The target was the FAD-binding PCMH-type domain-containing protein.

Target sequence: MIKAWQKAQKRREPLLVIGEGSNVLFLEDFAGTVMVNSLKGIEVREEDDAWHLHVSSGENWHDLVSQTLEQGIPGLENLALIPGLVGSAPIQNIGAYGFELKQVCEYVDLLDLNTGEIDRMSSERCEFGYRESVFKHEFKVGYVIVGVGLRLNKQWSPLLNYGDLTKLDPQTVTPQQVFDAVCVMRR

Starting binder sequence: SFLNLPSVELTEERLYKILRILLENESDEEVDRIFDALVREAKKGGTIKVPVGEDNQTMFYVEKKKQ

Predicted structure:
């Protein structure tokens, strides 16, 4: 990062840094300047029966899974170590070991680049299916996912129907043990 | 590469509105500075583009006219 910044200054090309860290691509003297935007933030609202999360699309997915578990908020364990950003998760309705994002997704905040307006799309309007959503089709070009809403039930029920998870005892297993087992299986 | 991705071209008004949304975690002064820098480069004969892709990464790109 520091070397890219110093290189840009020496070449007298515009350098624009957005968000945390610097991402710089220099194409040609007349091509232009590239910026990267990375939205960050995890907001938690606790209700009697559930935690409601609003997660900015630039958050790392696995970091979200790890951080919620550290805060005593289970529910995402089966999706540990899935690569990418939170904003990418709805596009293919990410899933692993019998669990899919749609089971906990309340909404997706979608920015229309032509109008600058945000539409809070309910989970139903996202038309989630196996590796499918409207974000692969109707809302692919000209739109950006900026936030994802999740509802995580306080009554935790482990999903243990796949692979080595079947060896865990559903009456005694903890969310951390599921997380650890998933991490072993995905590595 | 992101150069081959579809993109959206922005006016100054749309750019500012979108920057305020995408940079909500930055100070108002930093947003204003970034906006002014992008507009300044575009006025040198460029067009501000936002490439959009499957990874939902947002990038601002100023494409300059070749001489």
């Amino acid at each position: 990062m520091i070397k890219a910044w110093q290189k840009a200054q020496k070449r007298r090309e515009p350098l624009l840094v957005i968000g945390e860290g610097s991402n710089v691509l220099f194409l040609e003297d007349f091509a232009g300047t590239v910026m990267v935007n990375s939205l960050k933030g995890i907001e938690v609202r606790e209700e009697d029966d559930a935690w409601h999360l609003h997660v900015s699309s630039g958050e790392n997915w696995h970091d979200l899974v790890s951080q919620t578990l550290e805060q005593g908020i289970p529910g995402l364990e089966n999706l540990a170590l899935i690569p990418g950003l939170v904003g990418s998760a709805p596009i293919q309705n990410i899933g692993a070991y019998g669990f899919e994002l749609k089971q906990v997704c309340e909404y997706v905040d979608l920015l229309d680049l032509n109008t600058g307006e945000i539409d809070r799309m309910s989970s139903e309007r996202c038309e989630f299916g196996y590796r499918e959503s409207v974000f692969k089709h109707e809302f692919k070009v000209g739109y950006v996912i900026v936030g994802v809403g999740l509802r995580l039930n306080k009554q935790w029920s482990p999903l243990l129907n796949y692979g080595d998870l079947t060896k865990l005892d559903p009456q005694t297993v903890t969310p951390q043990q599921v997380f650890d087992a998933v991490c072993v299986m995905r590595r | 590469s992101f150069l081959n991705l579809p993109s959206v071209e922005l006016t100054e008004e749309r750019l500012y509105k979108i920057l305020r949304i995408l940079l909500e975690n930055e100070s108002d002064e930093e947003v204003d500075r970034i906006f002014d820098a992008l507009v300044r480069e575009a006025k040198k004969g460029g067009t501000i583009k936002v490439p959009v892709g499957e990874d939902n990464q947002t990038m601002f790109y100023v494409e300059k006219k070749k001489q």

All structures and effects described here are a model's predictions, and none has been verified by measurement.

## Variant 1: L3P

L3P reduced predicted binding. The binder's loop residue L3 had rested against target L27, and the proline variant could not be placed reliably. Proline may have removed a useful hydrophobic contact or constrained the loop in this starting design, which remained the incumbent.

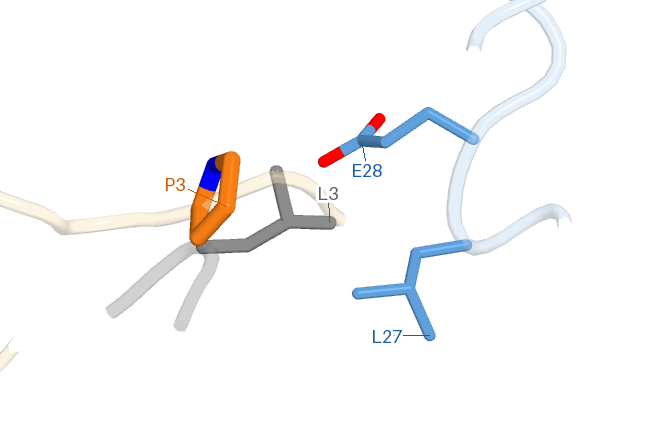
L3P near target L27 and E28, with the old side chain in gray, the new one in orange and target residues in blue. The close-ups each come from a single predicted structure, whose polar contacts are dashed; the text follows the consensus of the predictions, so the two can differ.

## Variant 2: V8Y/Y61K/K64E

Predicted affinity fell steeply with V8Y/Y61K/K64E. In the binder, V8 of the first strand had contacted target L113, while in the third strand Y61 lay against target T33 and K64 grazed target D29, F30 and A31. No dependable binding mode emerged, and the added bulk, lost ring and reversed charge could not be judged separately.

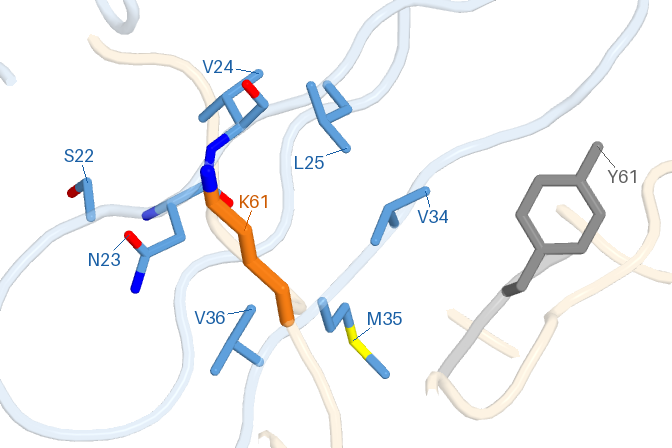
Y61K, overlaid on the earlier pose, near target S22 to L25 and V34 to V36.

## Variant 3: Q57V

Q57V was a much poorer predicted binder. The loop glutamine had only brushed target L85, so its contacts did not explain why the model now struggled to position the binder. A short, β-branched side chain may have suited this loop poorly.

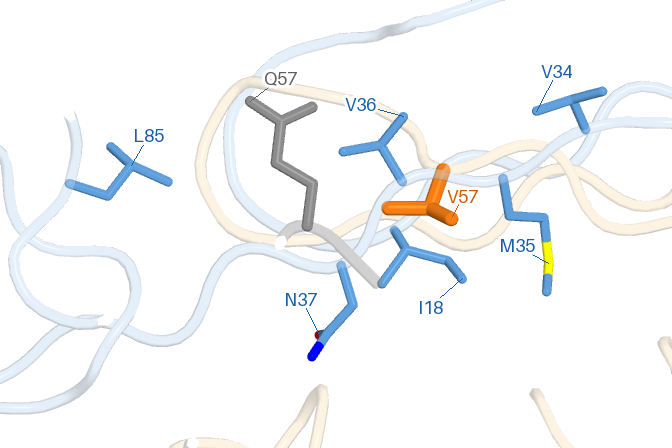
Q57V, overlaid on the earlier pose, near target I18, V34 to N37 and L85.

## Variant 4: K17Q/E41W/V62Y

K17Q/E41W/V62Y was predicted to diminish binding greatly. K17, on the binder's first helix, had formed a salt bridge with target E117, which neutral glutamine cannot do. Binder V62 had hydrogen-bonded backbone to backbone with target G32, and E41, on the second helix, had no lasting target contact. The complex became uncertain, and any of the replacements could have been responsible.

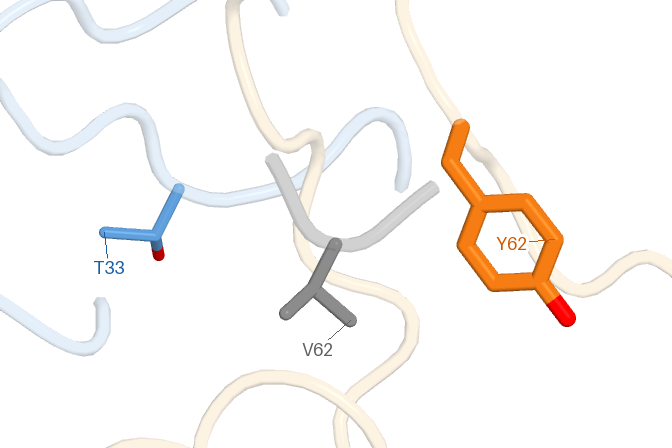
V62Y, overlaid on the earlier pose, near target T33.

## Variant 5: E24L

With E24L, predicted affinity decreased sharply. The glutamate, just past the binder's first helix, had leaned on target L39. Leucine might seem a natural partner for that residue, yet it gave no trustworthy pose, suggesting that this position needed a polar tip.

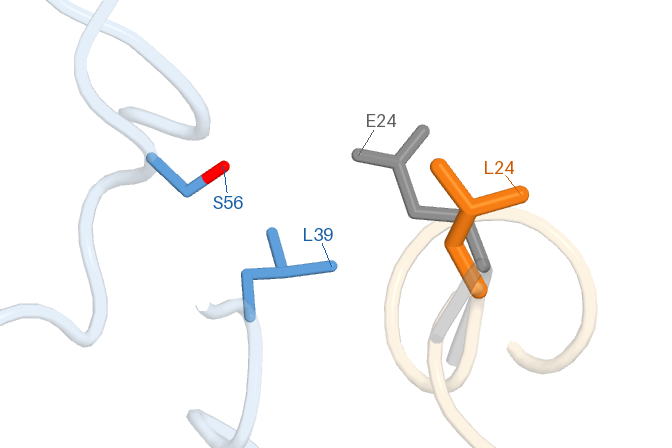
E24L near target L39 and S56.

## Variant 6: K64I

K64I also caused a large fall in predicted affinity, leaving the binder's placement unresolved. The lysine's light contact with the target's D29–A31 loop offered little explanation, although its positive charge may have been useful near acidic D29.

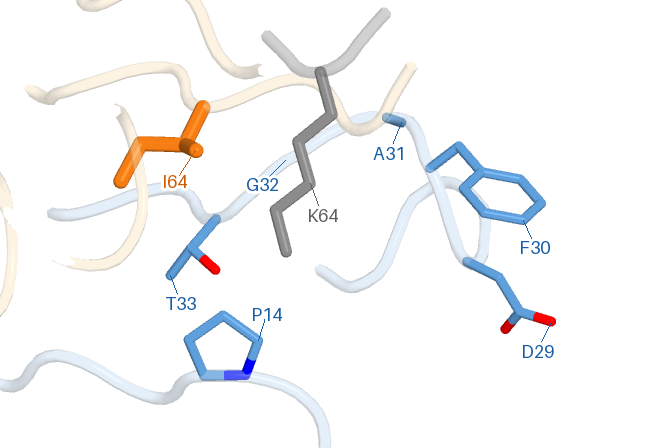
K64I, overlaid on the earlier pose, near target P14 and D29 to T33.

## Variant 7: L23M/E24R/T58V

L23M/E24R/T58V was a far better predicted binder and became the incumbent. At the end of the binder's first helix, M23 kept leucine's contact with target I18 and also reached target V36. Binder R24 still lay against target L39 and added a hydrogen bond to target S56, as a long side chain with a polar end can.

Binder V58 retained the contact with target V144 and gained a backbone hydrogen bond with target V36, perhaps because valine favors an extended chain. Binder E26 also settled against target S38. The gain could not be assigned to any one replacement.

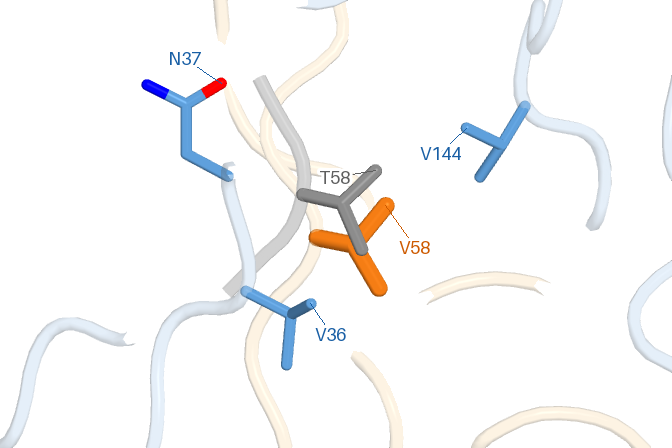
T58V near target V36, N37 and V144.

## Variant 8: V8I

V8I left predicted binding essentially unchanged. Isoleucine preserved the strand's contacts with target L113 and N114 and extended to target G142. Elsewhere, binder L3 met target K7, and binder Q57 hydrogen-bonded to the backbone of target M1. These additions brought no clear benefit, and V8 was kept.

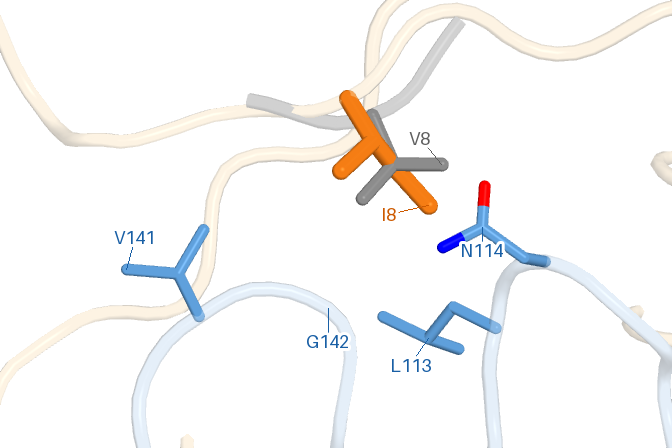
V8I near target L113, N114, V141 and G142.

## Variant 9: L19D

Predicted binding was severely reduced by L19D, and no credible complex was obtained. L19, in the binder's first helix, had made only glancing contact with target V36. Aspartate may have put a charge in hydrophobic surroundings or destabilized the helix itself.

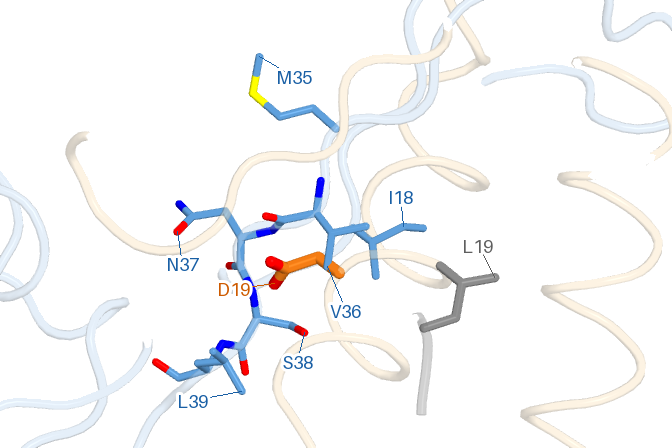
L19D, overlaid on the earlier pose, near target I18 and M35 to L39.

## Variant 10: M23W/V52Y/F60Y

M23W/V52Y/F60Y lowered predicted affinity substantially. The binder shifted, with W23 meeting target M35 instead of I18 and V36, while Y52 kept the loop's contact with target V141 and hydrogen-bonded to target K140.

The strand pairing slipped by one residue: the backbone partner of binder position 60 changed from target V34 to T33, and that of binder V58 from target V36 to M35. Binder L22 and E26 both lost target S38. The larger side chains together probably did not fit the earlier arrangement.

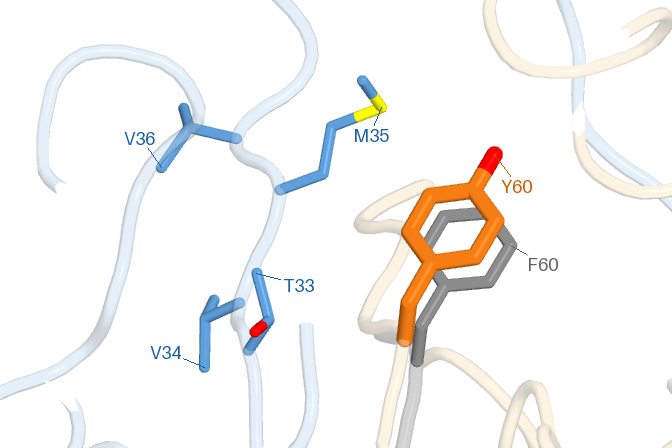
F60Y near target T33 to V36.

## Variant 11: M59G

Predicted affinity rose with M59G, which was carried forward in the new incumbent. Methionine in the binder's third strand had covered target T33 and M35, whereas glycine only skimmed that stretch. Binder N25 gained a hydrogen bond to the backbone of target S38 and binder K44 a salt bridge with target D29, though binder D55 lost its backbone hydrogen bond to target S88. Removing the side chain may have let the binder seat more favorably.

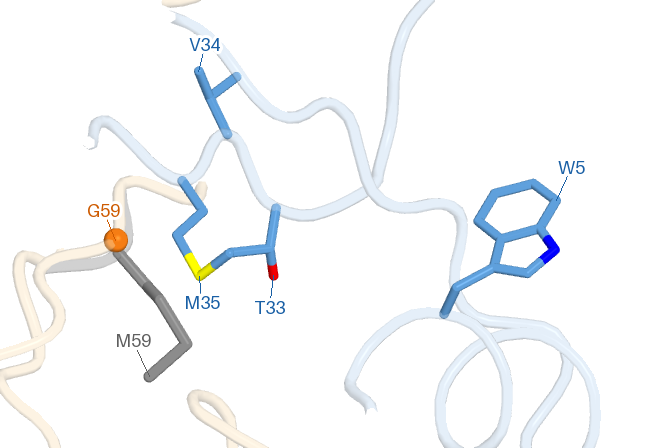
M59G near target W5, T33, V34 and M35.

## Variant 12: G53A/Q57E/Y61F

G53A/Q57E/Y61F made no appreciable difference to predicted affinity and was not kept. Binder position 53 still had no persistent target contact, E57 lay against target M35 as glutamine had, and F61 stayed on target T33. Binder V58 added side-chain contact with target V36. Tyrosine's hydroxyl appeared dispensable here.

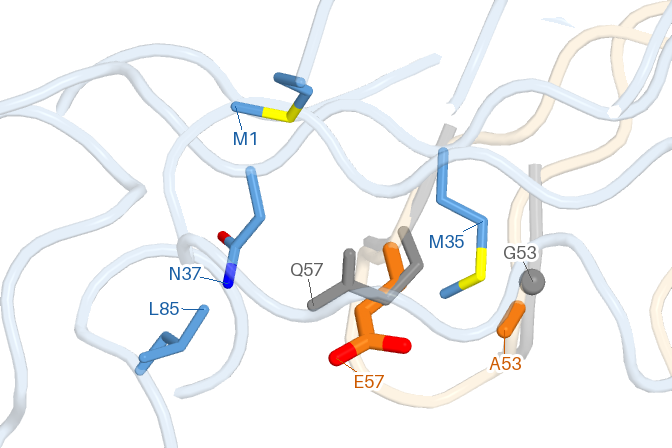
Q57E and G53A, shown with target M1, M35, N37 and L85.

## Variant 13: E26K

E26K was a poorer predicted binder than the incumbent. The loop lysine stayed against target S38 and hydrogen-bonded to the backbone of target G19, but gave up target I18. Binder M23 also lost target V36, and binder N25 its hydrogen bond to target S38. In this setting, the losses apparently outweighed the new bond.

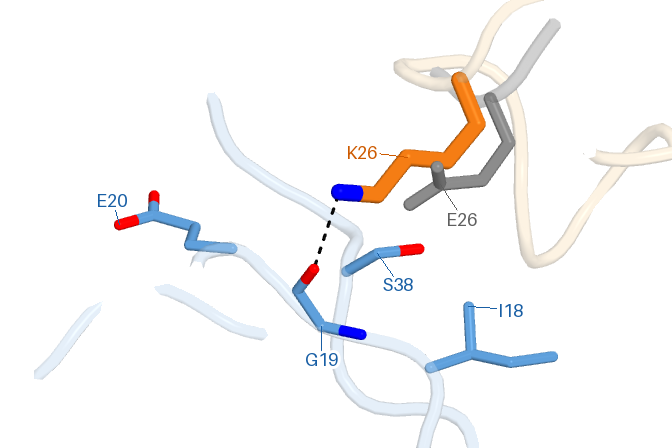
E26K near target I18, G19, E20 and S38.

## Variant 14: L3P/N4D/D28E

Predicted binding held level with L3P/N4D/D28E, and the incumbent stayed. Binder L3 and N4 had merely grazed target E13 and R11, and neither their replacements nor position 28 engaged the target steadily. Binder I34 picked up target F26. L3P had reduced predicted binding in the starting design, but L3 now had little contact to lose, which may explain the difference.

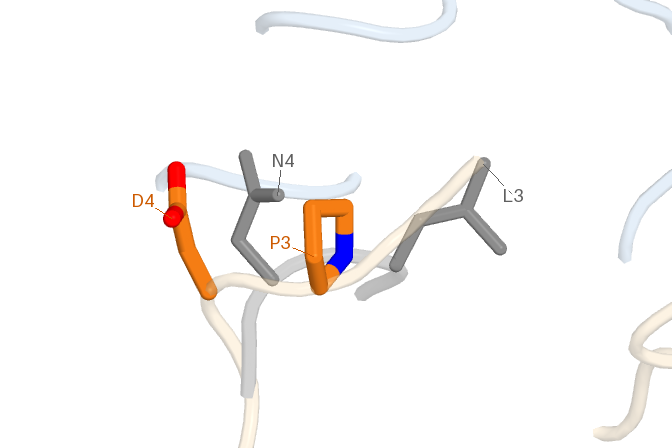
L3P and N4D, with the old binder overlaid on the new pose and no target residue close enough to draw.

## Variant 15: F60K

F60K was predicted to diminish binding drastically. The binder's F60 had paired its backbone with target V34 and laid its ring on target V36. With lysine the model found no convincing placement, plausibly because a charge was unwelcome at this hydrophobic strand junction.

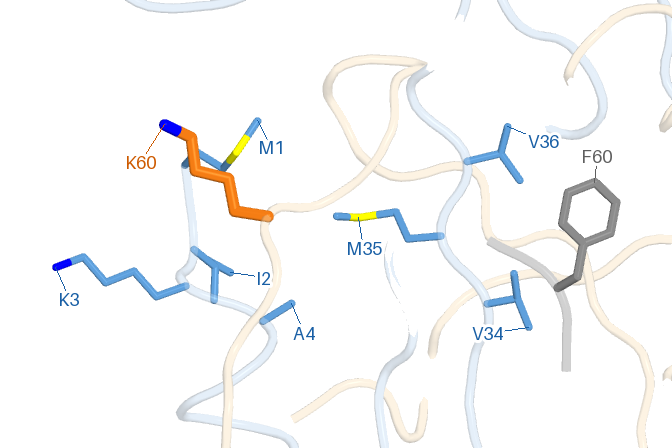
F60K, overlaid on the earlier pose, near target M1 to A4 and V34 to V36.

## Variant 16: K17R

K17R left predicted affinity about where it was, and lysine was retained. Arginine stayed against target G116 and exchanged the salt bridge with target E117 for a hydrogen bond to the G116 backbone, apparently an even trade.

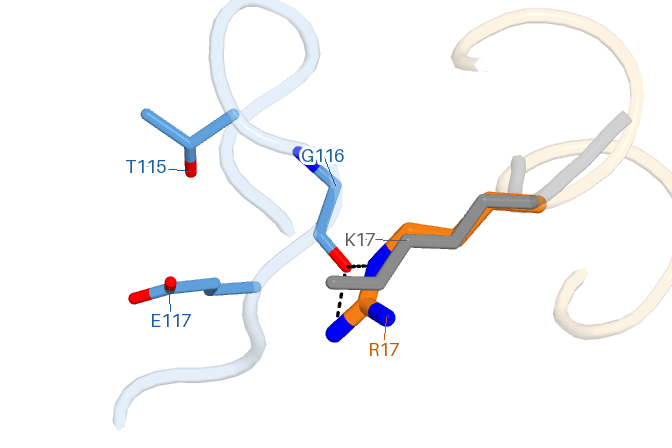
K17R near target T115, G116 and E117.

## Variant 17: E26K/R33P/F60M

With E26K/R33P/F60M, predicted binding was roughly unchanged, so the incumbent stood. Binder M60 preserved both the backbone pairing with target V34 and the contact with target V36, suggesting that a flexible hydrophobic chain could substitute for the ring. P33, in the binder's second helix, still touched target F26.

Binder K26 kept target S38 but lost target I18, and binder N25 again lost its bond to S38. The contacts did not reveal why the predicted cost of E26K alone disappeared.

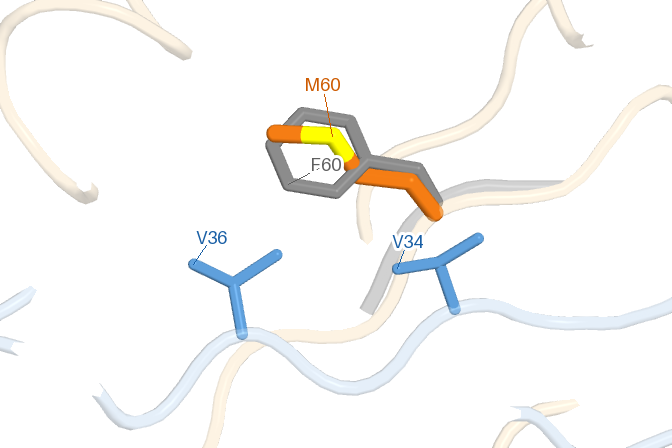
F60M near target V34 and V36.

## Variant 18: R33Q/N56D/Y61F

Predicted affinity decreased greatly with R33Q/N56D/Y61F, and the binder changed position. Binder N56 had contacted target G87 and I145 and hydrogen-bonded to the I145 backbone; aspartate instead met target L85 and S88. Binder Q33 lost target F26, while F61 remained on target T33.

Binder P6, V8 and R14 lost interactions with target V141, L113 and T115, respectively, despite new contacts from binder V52 and E54. Y61F had been tolerated earlier, so suspicion fell on the other replacements, though neither was tested alone.

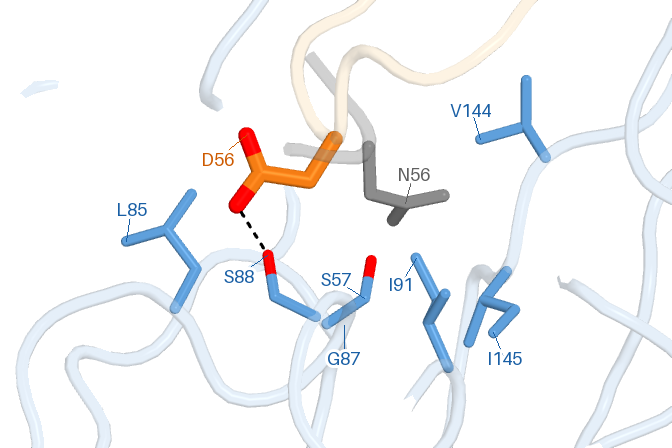
N56D near target S57, L85, G87, S88, I91, V144 and I145.

## What the predictions favored

The best design was variant 11, carrying L23M/E24R/T58V/M59G, a far better predicted binder than the starting sequence.

Final binder sequence: SFLNLPSVELTEERLYKILRILMRNESDEEVDRIFDALVREAKKGGTIKVPVGEDNQVGFYVEKKKQ

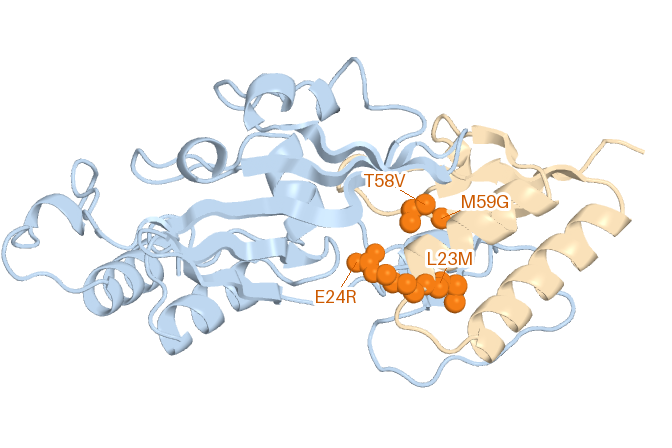
The final complex, with the target in pale blue, the binder in pale orange and side chains differing from the start as orange spheres.

The predictions favored backbone pairing of binder V58 and F60 with target V36 and V34. Position 60 suited a hydrophobic side chain, phenylalanine or apparently methionine, while glycine was preferred to methionine at 59. An aromatic ring at 61 covered target T33, and binder N56 anchored the preceding loop to target I145.

Hydrophobic binder residues V8, I18, I21, L22 and V50 covered the target's L111/L113 patch, with R14 bonding to the backbone of target N114 and T115 and either lysine or arginine serving at 17. The favored end of the first helix combined methionine at 23 against target V36, a long polar side chain at 24 reaching target S56, and N25 and E26 beside target S38.

The predictions argued against aspartate at binder position 19, lysine at 60, leucine at 24, valine at 57, isoleucine at 64 and, on its own, lysine at 26. They also disfavored the combined bulky replacements at 23, 52 and 60, which came with a slip in the strand pairing.